Student: Which surface of the target does the binder cover?

Tutor: The target is an acyltransferase from Mycolicibacterium. The binder, a nanobody, covers a patch of strands and loops where nonpolar side chains lie among charged ones. All structures and outcomes here are computed predictions rather than measurements.

Student: Here is the target sequence: MRWILMRVRVKDMQAPPFWIGQGFQLHVGPNAKLRGCNHLFIDRYNDWRIEGELIVGDNVRFAPKATLSVHSKVVLGDNSQFAECVSIHDNTHLGAENDVPFHFRPRDAAPIIVGQNVWVGAKATILMGVTIGDNVVVAANAVVTKDIPPGVIVGGVPARIIGKTVKEADPTAG

And the starting nanobody: QVQLVESGGGLVQAGGSLRLSCAASGSDLELYMMGWYRQAPGKQRELVAAIFSKGSTHYADSVKGRFTLSRDNAKNTVYLQMNSLKPEDTAVYYCNVRTVKKYWGQGTQVTVSS

Folding the sequences together gives this model.
Amino acid sequence: MRWILMRVRVKDMQAPPFWIGQGFQLHVGPNAKLRGCNHLFIDRYNDWRIEGELIVGDNVRFAPKATLSVHSKVVLGDNSQFAECVSIHDNTHLGAENDVPFHFRPRDAAPIIVGQNVWVGAKATILMGVTIGDNVVVAANAVVTKDIPPGVIVGGVPARIIGKTVKEADPTAG
Amino acid sequence: QVQLVESGGGLVQAGGSLRLSCAASGSDLELYMMGWYRQAPGKQRELVAAIFSKGSTHYADSVKGRFTLSRDNAKNTVYLQMNSLKPEDTAVYYCNVRTVKKYWGQGTQVTVSS
Repeated sequence: MRWILMRVRVKDMQAPPFWIGQGFQLHVGPNAKLRGCNHLFIDRYNDWRIEGELIVGDNVRFAPKATLSVHSKVVLGDNSQFAECVSIHDNTHLGAENDVPFHFRPRDAAPIIVGQNVWVGAKATILMGVTIGDNVVVAANAVVTKDIPPGVIVGGVPARIIGKTVKEADPTAG
Repeated sequence: QVQLVESGGGLVQAGGSLRLSCAASGSDLELYMMGWYRQAPGKQRELVAAIFSKGSTHYADSVKGRFTLSRDNAKNTVYLQMNSLKPEDTAVYYCNVRTVKKYWGQGTQVTVSS
């Protein structure tokens, strides 16, 4: 049932999701655009709210309890993995209305772009407007607030470069 | 769907300068990271510089301070200004854009003579 509803709403899906776990909560807004999602693995208790555009590359995996909120655009590259309790939110309530309580303020949103072969550690958070390059590792509990170049390891709050996943020569060729 | 055309390569004396251009065609390209890679004979392709949609840049250690990457989102074009060129910079330079997939240009040869 869950994956059938997802197939009806996802454009360009060429193969069913590999797995959709128990308790997956999916909200698809009236203007949402969902694309790709081939060989997608979604473990139990994921919670996805899609109001904008979501593009998922091939062979992407979500461990349990990940939260995805898309109001502008989120792109997830091929072979990327999101560990337990990861949060991806391309939006916030910090709009410019100073005299308005936060929950009444308009949403501000900016695209999140995640490259291929990215590993996002458990409980990490990716915030709006961030681009993450290919072959990046985001350490557990990190909060990513700024763009991340390819081939590095980031950690901390806010996340910063703490190592490399590849030498200066990047073997990724298309 | 995405096409990339590099230009500006050539032969230059050590200490000289070149400016590479990469024109991209496709939709929504201003949202994506673009960059330059290079490959010398017998070597692996390596990252030279990347520029993000909002203009922040990243450079390989071997080119920091000598190369400057810039981007014109209205034209979907990136420019690599290469100064103080060394023979070690001799390579084929490839433009790249990273969407859901990676796209590459055909490459432009840069040769730095002693």

Numbering runs sequentially along each chain, without an antibody scheme. What comes of the first step, binder Lys102 to Ser in CDR3?

Tutor: It is computed to be about neutral, so Lys102 stays. Lysine packs against target Asp134 and forms a salt bridge with it, whereas serine offers a hydrogen bond. Binder Lys54 also gains a salt bridge to target Asp147, so gains and losses may cancel.

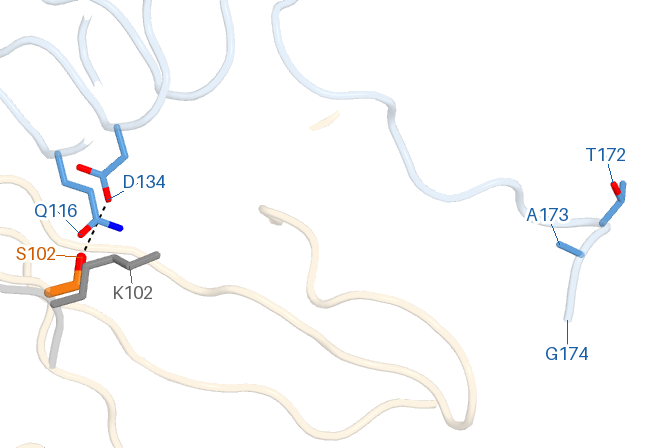
Lys102 to Ser near target Gln116 and Asp134, with the old side chain gray, the new one orange and target residues blue. These views use one predicted model apiece and draw its polar contacts as dashes; the text follows the consensus of the predictions, so the two can differ.

Student: What about Phe52 to Asn, in the binder's CDR2?

Tutor: The calculation strongly disfavors it. The ring rests against target Thr131, Asp147, Ile148 and Pro149, and with asparagine the binder cannot be placed reliably. A small polar group probably cannot replace that broad packing surface.

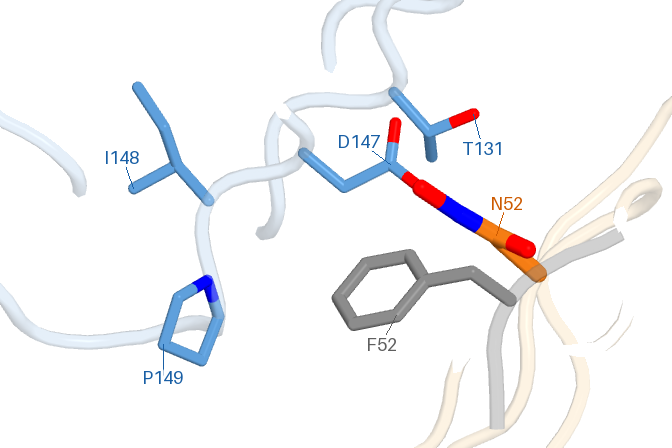
Phe52 to Asn beside target Thr131, Asp147, Ile148 and Pro149.

Student: And Ser56 to Asn, in the same loop?

Tutor: That mutation is computed to be favorable and enters the working design. Both side chains hydrogen-bond to target Asp147. Binder Lys54 now forms a salt bridge there too, while binder Arg98 loses its packing against target Asp134. Asparagine's longer reach may suit the arrangement around Asp147.

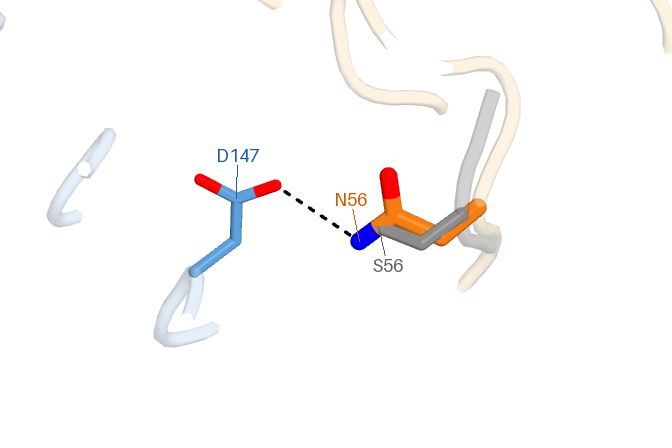
Ser56 to Asn beside target Asp147.

Student: How does binder Tyr32 to Lys fare, in CDR1?

Tutor: It is disfavored by the calculation. Lysine still touches target Ile113 but loses tyrosine's hydrogen bond to target Lys73, whose positive charge may repel it. The binder shifts, and despite new contacts elsewhere, its Arg98 lets go of target Gly115 and Gln116.

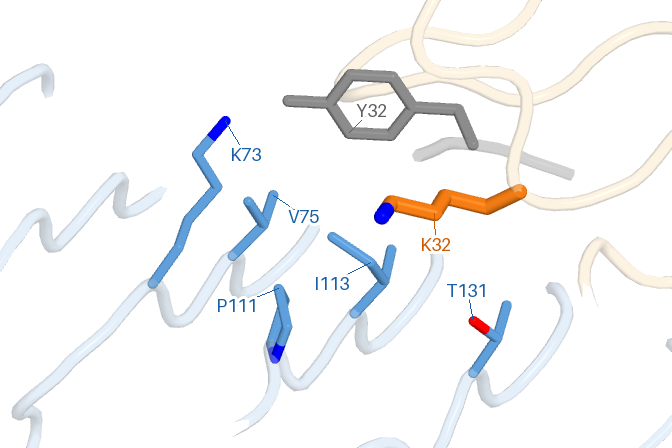
Tyr32 to Lys near target Lys73 and Ile113.

Student: What happens with binder Lys101 to Glu, in CDR3?

Tutor: The charge reversal is computed to be unfavorable. Lysine only grazes target Asp78, and glutamate finds no lasting partner, plausibly because that area is acidic. The binder moves, and its Lys54 and Asn56 lose their bonds to target Asp147.

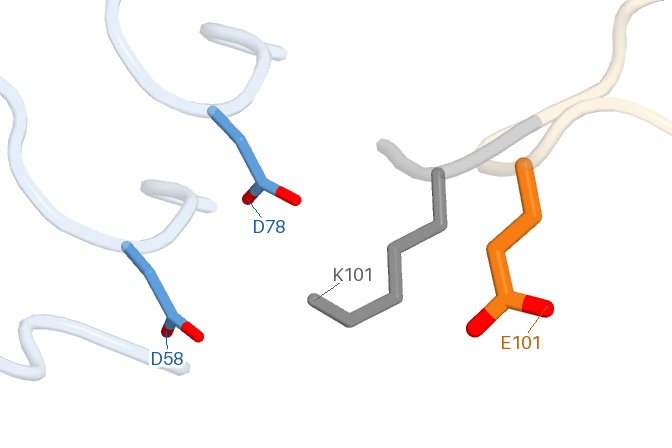
Lys101 to Glu near target Asp58 and Asp78.

Student: Back in CDR2, what about Asn56 to Asp?

Tutor: The calculation disfavors this step. The shape is similar, but an amide that hydrogen-bonds to target Asp147 becomes a negative charge beside it, which probably causes repulsion.

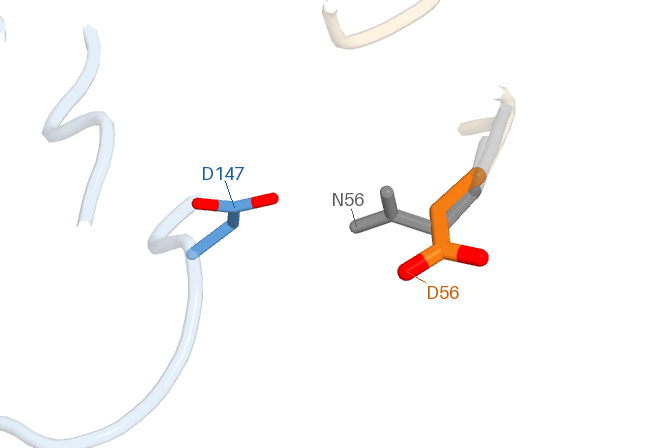
Asn56 to Asp beside target Asp147.

Student: And Asn56 to His?

Tutor: Histidine is also computed to be unfavorable, so Asn56 stays. The hydrogen bond to target Asp147 gives way to a glancing contact, and binder Arg98 stops packing against target Gly115. The rigid ring may be unable to aim a donor at the carboxylate.

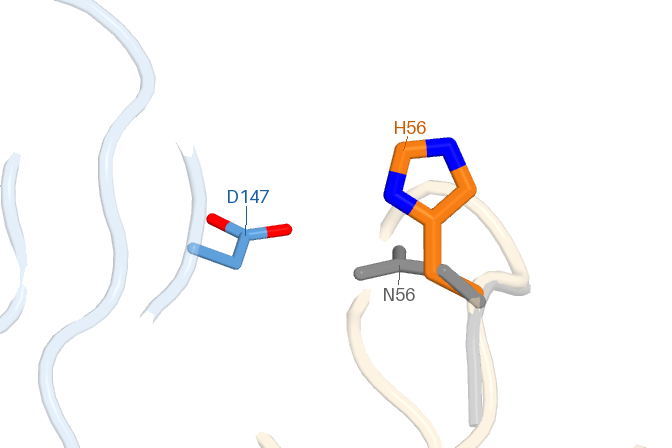
Asn56 to His beside target Asp147.

Student: What does binder Phe52 to Met do?

Tutor: It is computed to be highly unfavorable. The ring's packing against target Thr131 and Asp147 through Pro149 is given up, and no dependable binding arrangement emerges. Since both methionine and asparagine fare badly, the site seems to need a flat aromatic shape, beyond simple hydrophobicity.

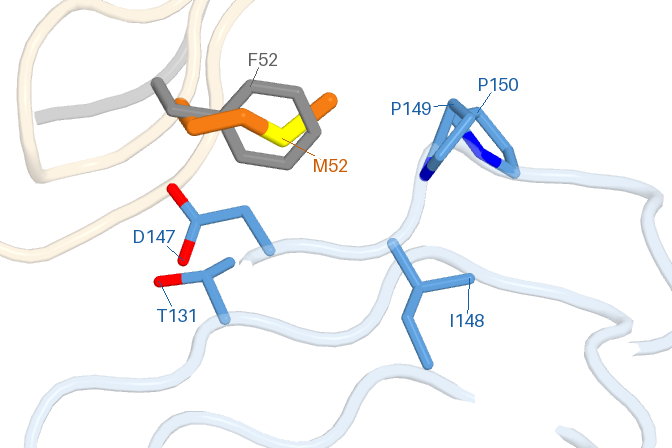
Phe52 to Met near target Thr131 and Asp147 through Pro150.

Student: How about Arg98 to Leu, in the binder's CDR3?

Tutor: The calculation favors it, and Leu98 joins Asn56 in the working design. Arginine contacts target Gly115, hydrogen-bonds to Gln116 and forms a salt bridge with Asp134. Leucine instead lies against target Gly115, Gly133 and Asp134. Binder Val100 gains a backbone-to-backbone hydrogen bond with target Asp78, and binder Lys102 packs against Asp134. Glycines leave the backbone exposed, so a compact nonpolar side chain may let CDR3 settle closer.

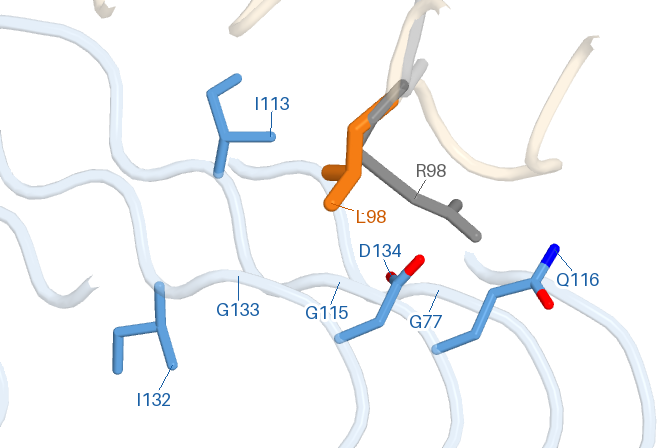
Arg98 to Leu among target Gly115, Gln116, Gly133 and Asp134.

Student: And Lys101 to Tyr, in that loop?

Tutor: This mutation is heavily disfavored by the calculation. In the working design, Lys101 now forms salt bridges with target Asp58 and Asp78. Tyrosine trades them for packing against target Ile55, and the binder shifts, drawing its Leu98 off the glycines. Together with the glutamate result, this suggests that positive charge matters here.

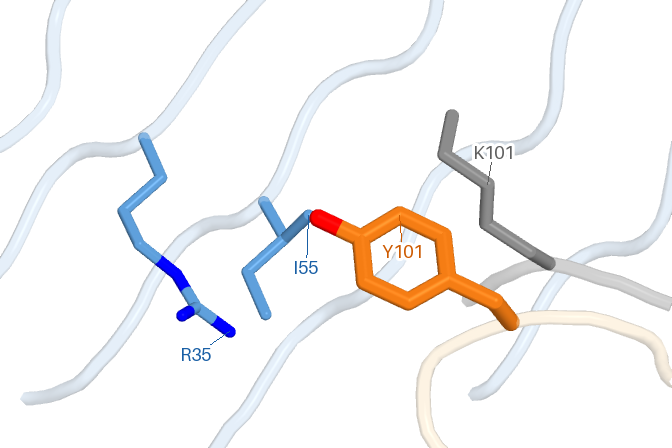
Lys101 to Tyr near target Arg35 and Ile55, with the old binder laid onto the new pose.

Student: What does Lys102 to Ser do in the present working design?

Tutor: Here it is computed to be favorable, and it is carried forward. Serine gives up lysine's packing and salt bridge with target Asp134 but hydrogen-bonds to both Asp134 and Gln116. In the first step it bonds only to Asp134. Perhaps replacing binder Arg98 frees Gln116, which would explain why the same mutation fares differently.

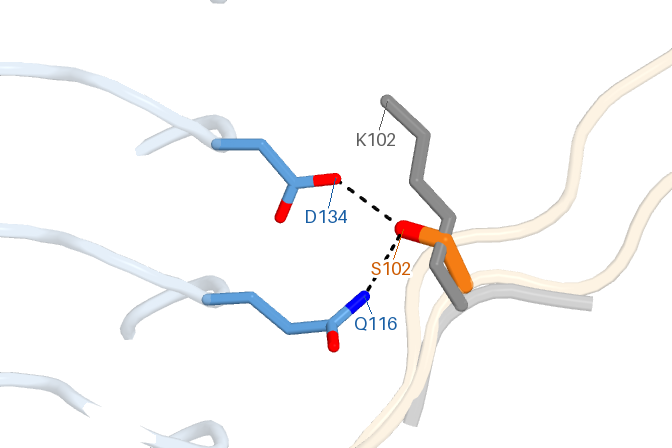
Lys102 to Ser beside target Gln116 and Asp134.

Student: What about binder Ser53 to Lys, in CDR2?

Tutor: The calculation is essentially indifferent, so Ser53 remains. Serine has no stable target contact, while lysine touches target Gly129 and hydrogen-bonds to its backbone and to Thr131. The cost of restraining and desolvating a flexible, charged side chain may offset those additions.

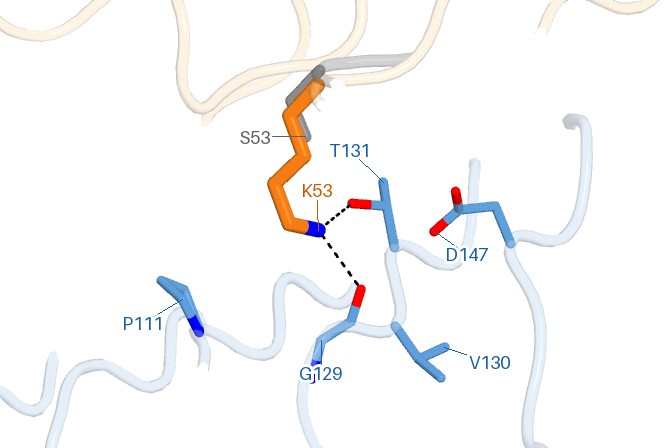
Ser53 to Lys near target Gly129 and Thr131.

Student: And Thr57 to Ile, further along that loop?

Tutor: It is computed to be unfavorable. Neither residue keeps contact with the target, so the contacts do not explain this result.

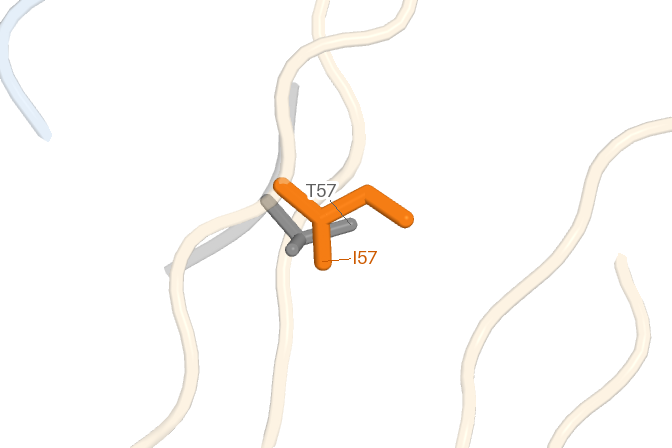
Thr57 to Ile, with no target residue close enough to be drawn.

Student: How does binder Ala50 to Phe turn out, also in CDR2?

Tutor: The calculation disfavors it. Alanine makes no persistent contact, whereas the ring reaches target Pro150. However, the binder shifts, its Leu98 leaving target Gly133 and Asp134 and its Val100 leaving target Val75. The added bulk seems to push CDR3 out of place.

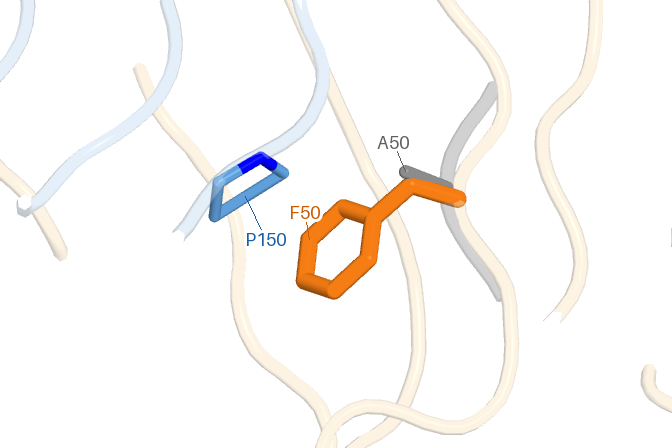
Ala50 to Phe beside target Pro150.

Student: What about binder Ser102 to Ile, in CDR3?

Tutor: That step is computed to be very unfavorable. Isoleucine touches target Gln116 and Asp134, but its side chain cannot hydrogen-bond to them. The binder repositions, and its Leu98 loses target Gly115, Gly133 and Asp134. With serine and lysine both tolerated, this position appears to need a polar group.

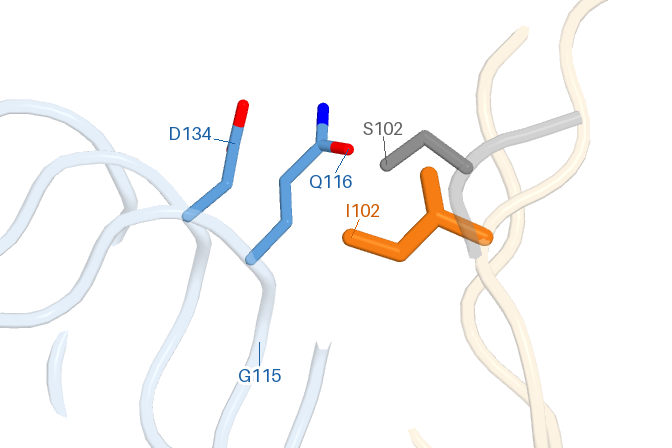
Ser102 to Ile near target Gly115, Gln116 and Asp134.

Student: Which design comes out best overall?

Tutor: The one combining Ser56 to Asn, Arg98 to Leu and Lys102 to Ser. The calculation strongly favors it over the start, and its interface is predicted with confidence. Its sequence is: QVQLVESGGGLVQAGGSLRLSCAASGSDLELYMMGWYRQAPGKQRELVAAIFSKGNTHYADSVKGRFTLSRDNAKNTVYLQMNSLKPEDTAVYYCNVLTVKSYWGQGTQVTVSS

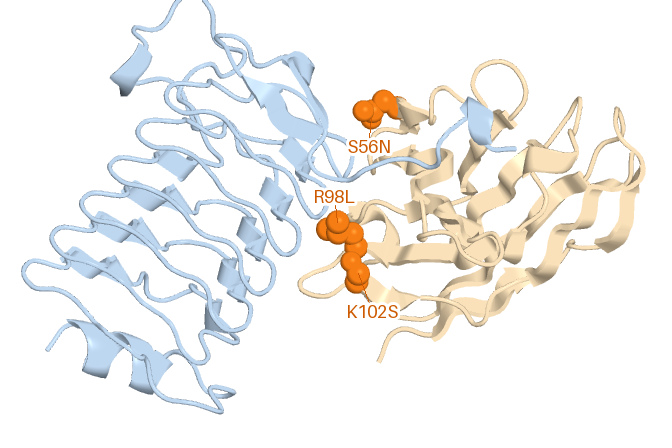
The whole final complex, with the target pale blue, the binder pale orange and the side chains that differ from the start as orange spheres.

Student: So what does this target want from a binder?

Tutor: In CDR2, the predictions favor aromatic Phe52 against target Thr131 and Asp147 through Pro149, with a neutral hydrogen-bond donor, Asn56, beside Asp147. In CDR3 they favor compact, nonpolar Leu98 over the target's glycines, positive Lys101 at target Asp58 and Asp78, and small, polar Ser102 at target Gln116 and Asp134. In CDR1 they favor Tyr32, which reaches target Lys73 and Ile113. Binder Met33, Leu47, Lys54, His58 and Val100 add modelled contacts, though no step tests them.

The predictions argue against removing the ring at binder position 52, placing acids near the target's aspartates, adding bulk at 50, or putting isoleucine at 57 or 102. A new contact tends not to pay when it displaces the rest of the interface.